A nanobody against a dual specificity phosphatase domain

The target was the catalytic domain of a dual specificity phosphatase from Planctomycetaceae.

Target sequence: MRPIIEGLVWVGNARDARSLPQLHHAGIRVVVDLAIDEPAAQLSRDLAYCRFPLMDGAEQSDSMLFLAVATVQECLKGGVPTLVACSGGMSRSPAVVAVAIARWIRD

The site brought together a strand and loop segment from Ile4 to Leu8, a helix end and loop from Leu76 to Gly79, and helical Ile101, Trp104 and Ile105, with Asp107 just beyond. The binder was a 125-residue nanobody, numbered sequentially rather than by an antibody scheme.

Starting binder: EVQLLESGGGLVQPGGSLRLSCAASGRTSRILVMGWFRQAPGKGREFVATILTKARRTYYGDSVKGRFTISRDNSKNTAYLQMNSLRAEDTAVYYCAASRRIFPSPKDEDSYDYWGQGTQVTVSS

The two are predicted to dock like this:
């Protein structure tokens, strides 16, 4: 996984979302899982797990996309270390994070 | 543009405390990051501390963690650096820095767009 804002928000793939040693080392408290094409992750009970399945490259449900963006935006505002993951970590998760950061800056 | 003005530097004995202030003026509405660097004689600039203006997130250099605290007044364009348990190696010119960009690394001075003129801190017995 790679940091977008050091210590605050990362983007990653499905393997990153399931790597508990890596999540704990980074201090991640929230995992936002966007991968409709992956099964739900099994994470430790001390992590918040928020799944908002999004189609890769396809038109999304407005409500699902809104909730994903709103969740990441609230994590940014609260200073909560968050991983946003999709299957490959290269399209859906960077896009959601970029929108959430843009909304957070303008707020 | 943004102008940064440091204050609060001075001479202090080892073990003492100082509080630095950095007042930002000009077009400050989009400042996302405010922080402090320091430069001792014959050395490069060293990251000290940084705070995000829109989140509850602070960052500290290893040499100052546990002794220094960065804070910001939510209603003001002012950042503070409380320096406790000061040591001779803390002697330096302290620079306030700020950025309007999402930073890739708070420890990288190239992440910061605006800089103050510096304030001298001298720790001597």
């Amino acid at each position: 996984m790679r940091p977008i804002i050091e210590g605050l928000v990362w983007v990653g793939n499905a393997r990153d979302a399931r790597s508990l040693p890596q999540l704990h080392h980074a201090g991640i408290r929230v995992v936002v899982d966007l991968a409709i094409d992956e099964p739900a992750a099994q994470l430790s009970r001390d992590l918040a797990y928020c799944r908002f399945p999004l189609m890769d490259g396809a038109e999304q449900s407005d409500s699902m996309l809104f909730l994903a963006v709103a969740t990441v935006q609230e994590c940014l505002k609260g200073g909560v270390p968050t991983l946003v993951a999709c299957s490959g970590g290269m399209s859906r998760s960077p896009a959601v994070v970029a929108v959430a950061i843009a909304r957070w800056i303008r707020d | 543009e943004v102008q940064l003005l440091e204050s609060g530097g001075g001479l202090v004995q080892p073990g003492g405390s100082l509080r630095l202030s950095c007042a930002a003026s000009g077009r400050t509405s989009r400042i996302l990051v405010m922080g402090w660097f320091r430069q001792a004689p014959g050395k490069g600039r060293e990251f000290v501390a940084t705070i995000l203006t829109k989140a509850r997130r602070t960052y500290y250099g290893d040499s100052v963690k546990g002794r220094f605290t960065i804070s910001r007044d939510n209603s003001k364009n002012t950042a503070y650096l409380q320096m406790n348990s000061l040591r001779a190696e803390d002697t330096a010119v302290y620079y306030c820095a700020a950025s309007r960009r999402i930073f890739p690394s708070p420890k990288d001075e190239d992440s910061y767009d605006y800089w103050g003129q510096g304030t001298q801190v001298t720790v001597s017995s």

All structures and binding changes were predicted computationally, and none was confirmed by measurement. Each mutant was made from, and compared with, the best design so far, called the incumbent. Residues are the binder's unless assigned to the target.

The first mutant was Pro104→Phe + Pro106→Glu, in CDR3. The starting design had no reliable pose, so neither proline had known contacts. With these edits, predicted binding weakened. The mutant could not be placed reliably either, leaving the decline unexplained.

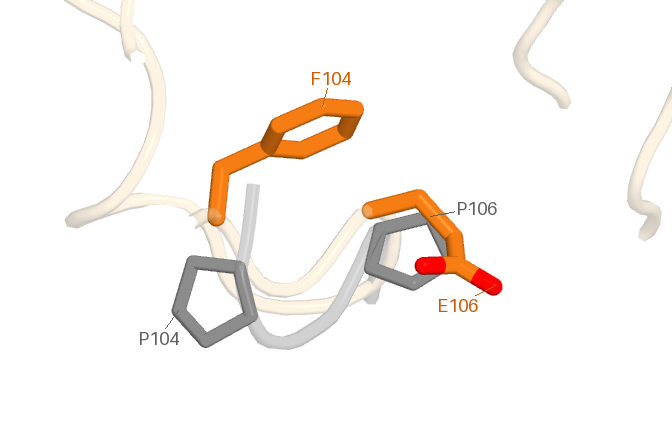
Pro104→Phe + Pro106→Glu, with no target residue near enough to draw; close-ups show old side chains gray, new ones orange and target residues blue. Throughout, dashed lines are the polar contacts of just the one model drawn; some don't hold up in repeat predictions, and the text doesn't count them.

Lys54→Asn + Ala55→Met changed neighboring CDR2 residues, also without established contacts. In the model, the binder appeared to hold the target less tightly. Its position remained uncertain, and the effects of the two edits could not be separated.

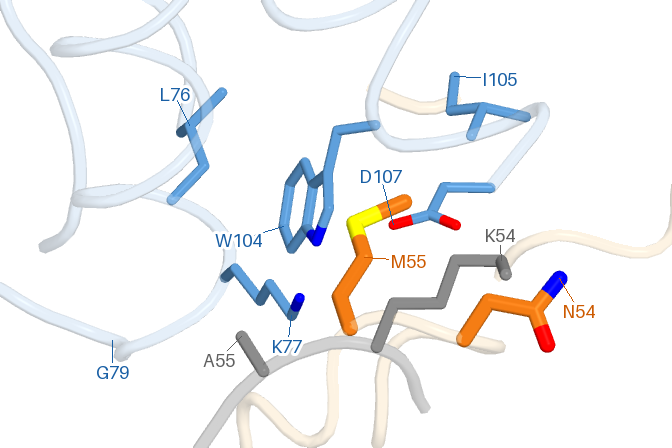
Lys54→Asn + Ala55→Met, with target Leu76, Lys77, Gly79, Trp104, Ile105 and Asp107.

Lys54→Leu + Phe103→Leu put leucine into CDR2 and CDR3, replacing residues with no known partners. The pair probably left the binder with lower predicted affinity. No dependable pose emerged to suggest why.

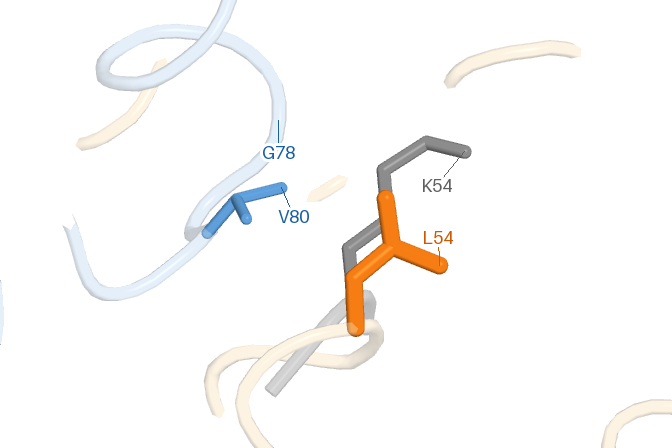
Lys54→Leu, with target Gly78 and Val80.

Tyr59→Gln exchanged a CDR2 aromatic residue, its contacts undetermined, for a flexible amide. The mutant was computed as likely to be looser than the incumbent. It too lacked a settled pose, and the starting design was retained.

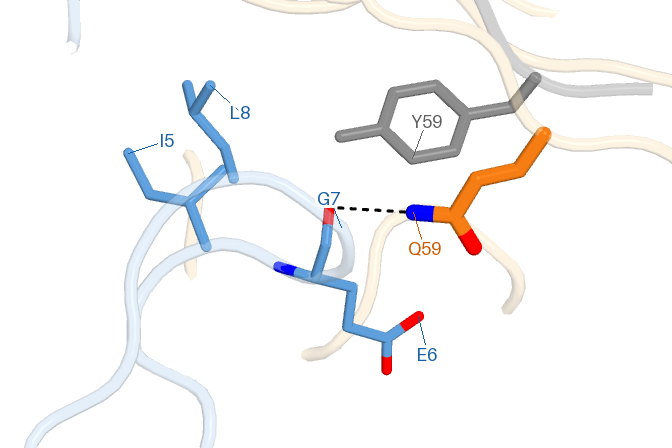
Tyr59→Gln, with target Ile5, Glu6, Gly7 and Leu8.

Arg57→Lys kept the positive charge at a CDR2 position with no assigned contacts. Given this edit, the model expected improved binding, and the mutant became the incumbent. A credible pose now appeared, with Lys57 resting against target Gly7 and hydrogen bonding to its backbone. Glycine leaves the main chain accessible, and lysine's compact amino group may have fitted there better than arginine's broad guanidinium.

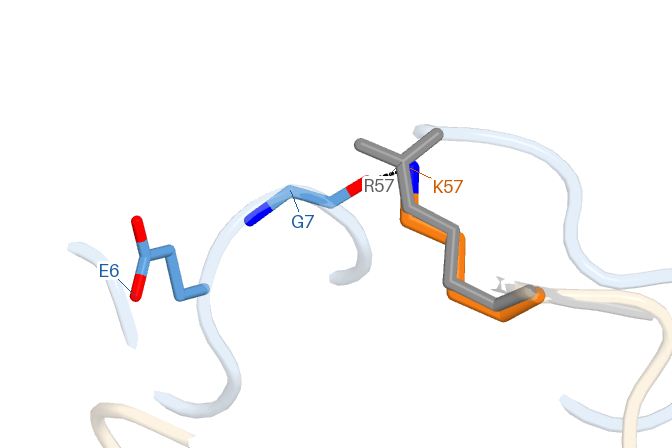
Arg57→Lys, with target Glu6 and Gly7.

Glu109→Pro altered a CDR3 residue that had no persistent contact with the target. The prediction was essentially no change in binding, and the incumbent stayed. Pro109 made no lasting contact either, which suggested that this position lay outside the interface.

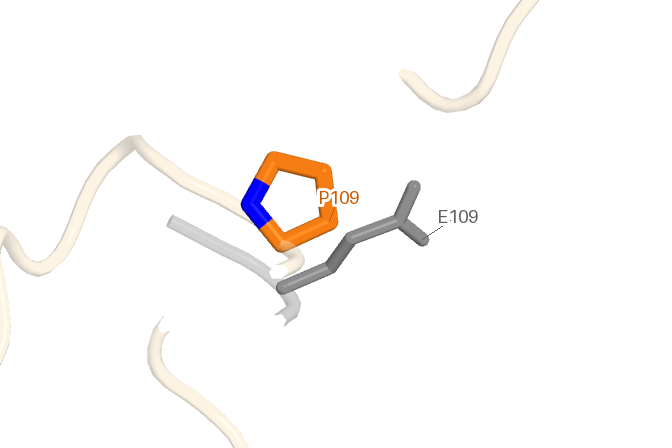
Glu109→Pro, with no target residue near enough to draw.

Leu52→Phe enlarged a CDR2 residue that grazed target Leu8 and Trp104. With this edit, predicted binding weakened sharply. The pose was no longer reliable. Light contact evidently did not imply spare room, and the rigid ring may have crowded the target.

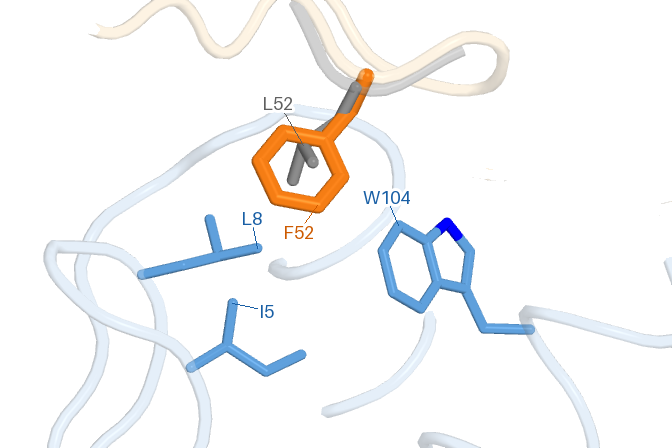
Leu52→Phe laid onto the incumbent's pose, with target Ile5, Leu8 and Trp104.

Lys57→Thr + Tyr59→Trp replaced the residues that lay against target Gly7 and Glu6, respectively, and hydrogen bonded to their backbones. The modelled binder appeared to bind far less tightly. It had no clear placement. Threonine lacks lysine's reach and tryptophan lacks tyrosine's hydroxyl, so either edit could have been responsible.

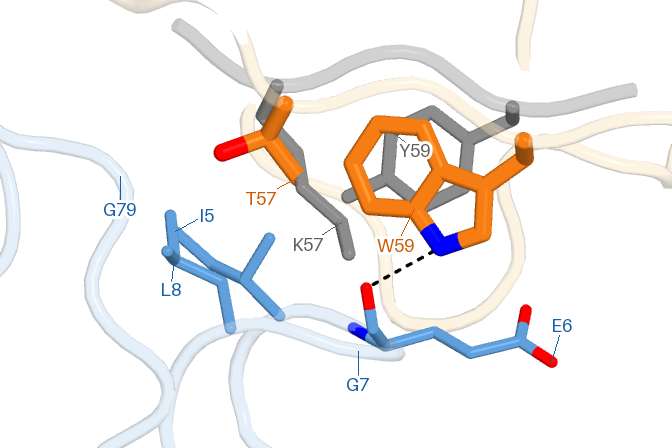
Lys57→Thr + Tyr59→Trp, with target Ile5, Glu6, Gly7, Leu8 and Gly79.

In Arg56→Pro + Ser105→Arg, the outgoing arginine had skimmed target Lys77, Gly78 and Gly79, while the serine had hydrogen bonded to target Glu6. Together the edits probably left the binder tighter, by prediction, and both were carried forward. Pro56 settled against the two glycines. Arg105 only brushed target Glu6, and Ile102 lost its packing against target Ile5 and Trp104. Proline may have stiffened CDR2 and fitted the glycine loop closely, although neither edit was tested alone.

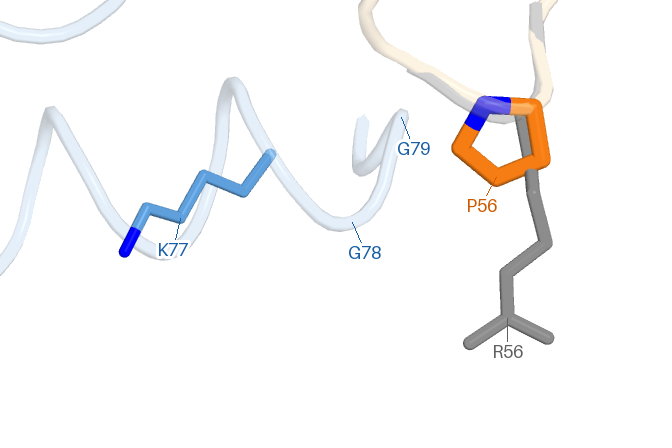
Arg56→Pro, with target Lys77, Gly78 and Gly79.

Pro56→Asp put a carboxylate in place of the ring lying on target Gly78 and Gly79. The mutant was computed as likely to be much looser than the incumbent. Asp56 made only glancing contact with target Lys77 and the glycines, and Pro106 no longer packed against target Glu6. The nearby lysine apparently offered little compensation for losing proline's rigidity and fit.

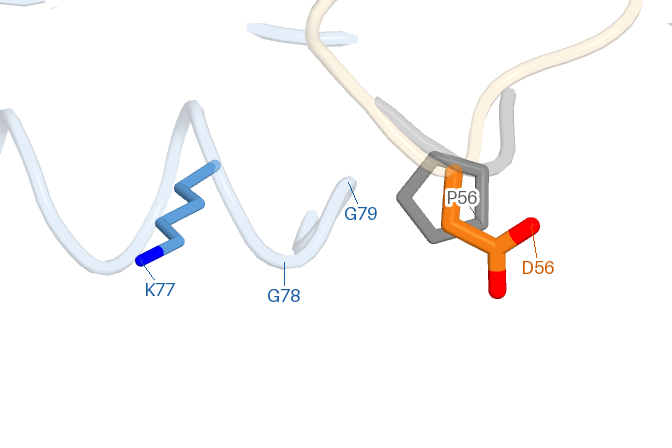
Pro56→Asp, with target Lys77, Gly78 and Gly79.

Leu52→Trp + Tyr59→Pro removed the leucine grazing target Leu8 and Trp104 and the tyrosine bonded to the backbone of target Glu6. Given these edits, the model expected greatly diminished binding. No trustworthy pose remained. Tryptophan may have crowded the site as phenylalanine seemed to, and proline cannot donate a hydrogen bond, but their shares were unresolved.

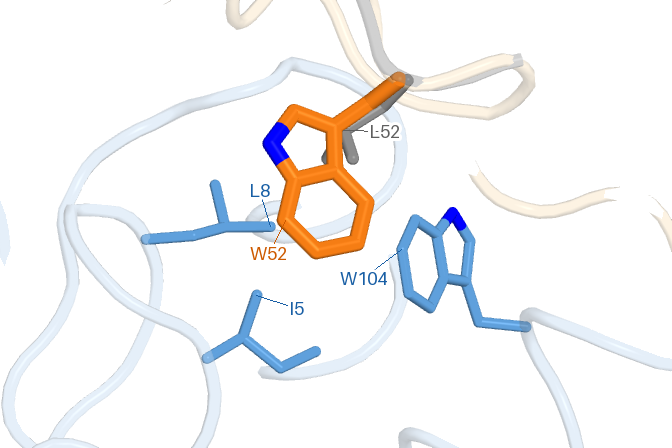
Leu52→Trp laid onto the incumbent's pose, with target Ile5, Leu8 and Trp104.

Ala55→Tyr enlarged a residue in light contact with target Leu76, Lys77, Gly79 and Trp104. The prediction was a much worse binder. Tyr55 packed against target Ile5, Leu8 and Trp104, but the nanobody had adopted a different pose. The ring probably did not fit the original arrangement, and its new contacts did not repay the move.

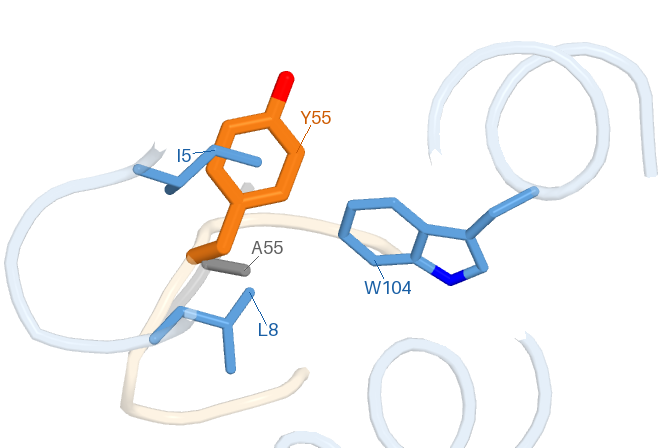
Ala55→Tyr, with the old binder laid onto the new pose and target Ile5, Leu8 and Trp104 drawn.

Ala55→Ile put a branched aliphatic side chain in place of the same lightly touching methyl group. With this edit, predicted binding weakened greatly. The pose became uncertain. Taken with tyrosine and the earlier paired methionine edit, this suggested a space suited only to a small residue.

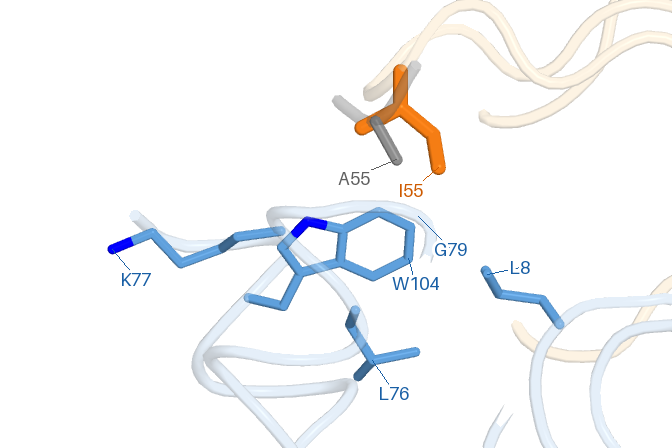
Ala55→Ile, with target Leu8, Leu76, Lys77, Gly79 and Trp104.

Tyr112→Met changed a CDR3 residue with no sustained target contact. In the model, the binder appeared to bind more tightly, and the edit was kept. Met112 also stayed clear of the target, but other contacts shifted. Ile102 regained target Ile5 and Trp104 while leaving target Ile105. Pro104 formed a backbone-to-backbone hydrogen bond with target Glu6, against which Pro106 ceased to pack. The benefit was presumably indirect, through the conformation of CDR3.

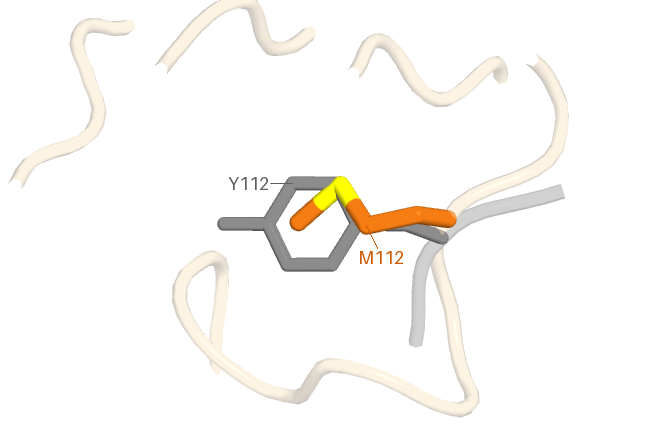
Tyr112→Met, with no target residue near enough to draw.

Lys54→Ile + Tyr59→Asn replaced two well-connected residues. Lys54 had packed against target Trp104 and Ile105, with backbone-mediated hydrogen bonds to target Trp104 and Asp107, while Tyr59 had engaged target Glu6. The pair probably left predicted binding far weaker. The mutant could not be positioned with confidence. Isoleucine lacks the amino group and asparagine is much shorter than tyrosine, so either might have cost a hydrogen bond.

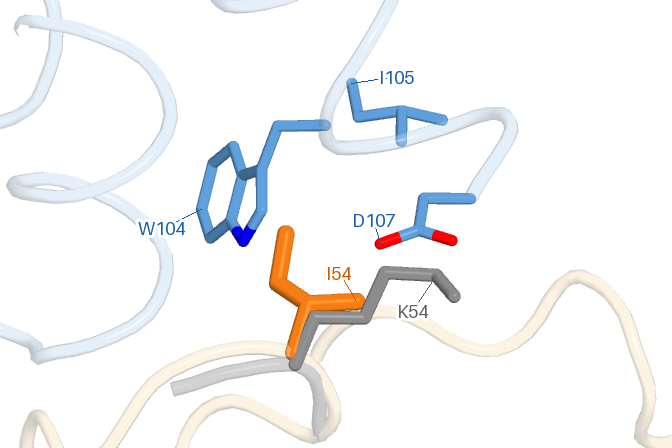
Lys54→Ile laid onto the incumbent's pose, with target Trp104, Ile105 and Asp107.

Pro56→Gln substituted a neutral, flexible side chain for the ring that now rested on target Gly78. The mutant was computed as likely to be far looser than the incumbent. Like arginine and aspartate before it, glutamine only skimmed target Lys77, Gly78 and Gly79. Positive, negative and neutral residues thus made similarly slight contact, pointing to proline's shape and rigidity rather than to charge.

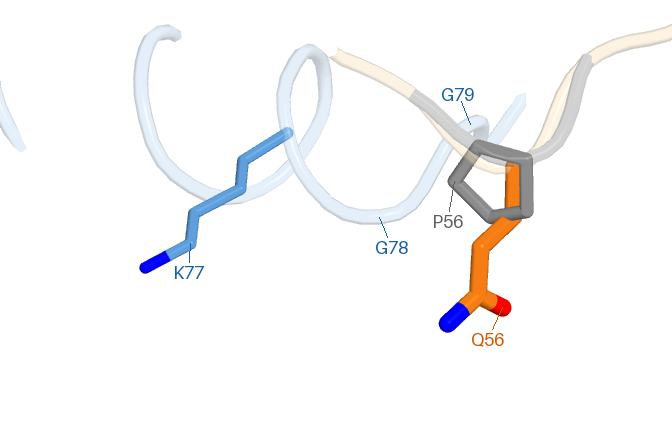
Pro56→Gln, with target Lys77, Gly78 and Gly79.

Lys54→Phe + Phe103→Tyr changed the lysine spanning target Trp104, Ile105 and Asp107, and the ring nestled against target Ile4, Ile5 and Ile101. Given these edits, the model expected severely diminished binding. No convincing pose was found. A hydroxyl may have been unwelcome among the isoleucines, but the loss of lysine could equally have explained the result.

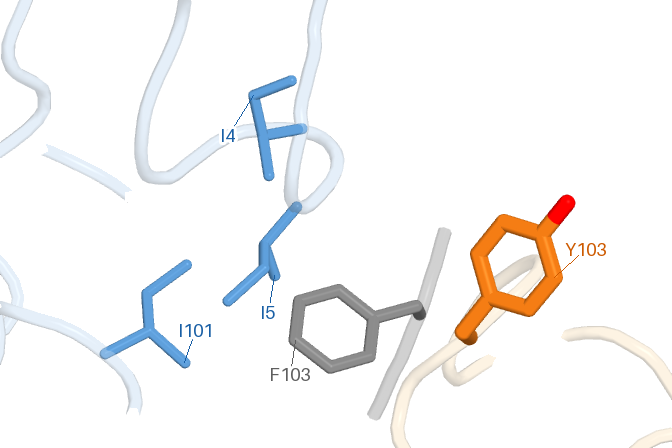
Phe103→Tyr laid onto the incumbent's pose, with target Ile4, Ile5 and Ile101.

Tyr59→Glu replaced the residue that lay against target Glu6 and hydrogen bonded to its backbone. The prediction was a far worse binder, and the pose lost its definition. Repulsion between the glutamates may have contributed, but neutral glutamine had also fared worse in the starting design. The likelier common cause was loss of tyrosine's ring and well-placed hydroxyl.

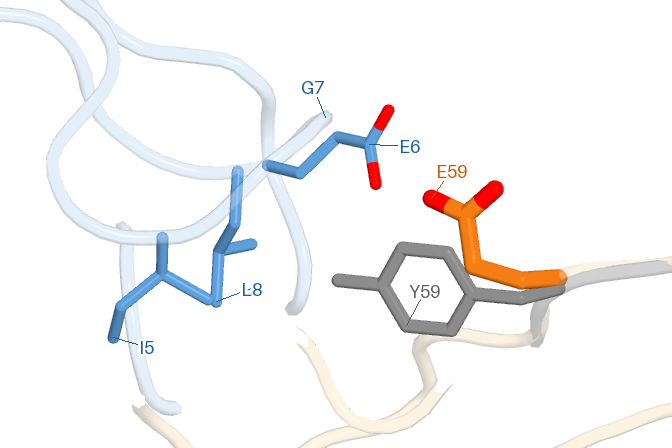
Tyr59→Glu laid onto the incumbent's pose, with target Ile5, Glu6, Gly7 and Leu8.

The best design overall was the Tyr112→Met mutant, carrying Arg56→Pro + Arg57→Lys + Ser105→Arg + Tyr112→Met. Its predicted binding was far better than that of the start, and its interface was modelled with moderate confidence.

Final binder: EVQLLESGGGLVQPGGSLRLSCAASGRTSRILVMGWFRQAPGKGREFVATILTKAPKTYYGDSVKGRFTISRDNSKNTAYLQMNSLRAEDTAVYYCAASRRIFPRPKDEDSMDYWGQGTQVTVSS

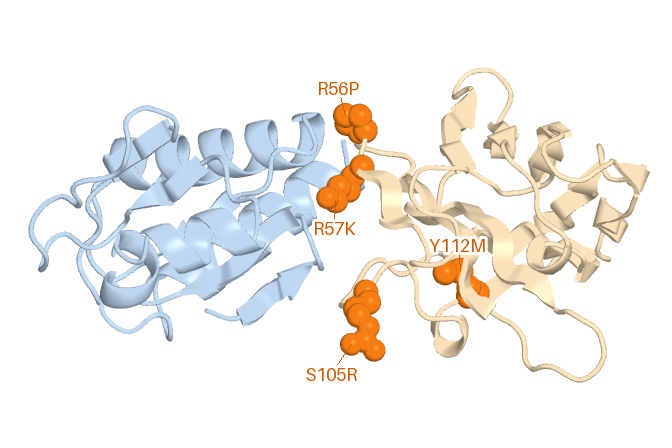
The final complex, with the target pale blue, the binder pale orange and side chains that differ from the start as orange spheres.

The predictions favored a binder that combined nonpolar packing with hydrogen bonds to the target's backbone. Phe103 covered target Ile4, Ile5 and Ile101, and Ile102 lay against target Ile5 and Trp104. Pro106 added packing on target Ile5, Leu52 on target Trp104, and Leu32 of CDR1 on target Ile105. Long hydrogen bond donors appeared to suit the rest: Lys57 at target Gly7, Tyr59 at target Glu6, and Lys54 running past target Trp104 and Ile105 to Asp107. Target Glu6 also received a backbone hydrogen bond from Pro104, packing from Arg105 and a salt bridge from Lys107.

Elsewhere the predictions favored proline at binder position 56 against the target's glycine loop, a small residue at 55, and methionine over tyrosine at 112, away from the interface. They argued against aromatic bulk at 52, larger side chains at 55, polar replacements for Pro56, and giving up Tyr59. Lys54 and Phe103 also seemed worth preserving, though each was changed only alongside another edit.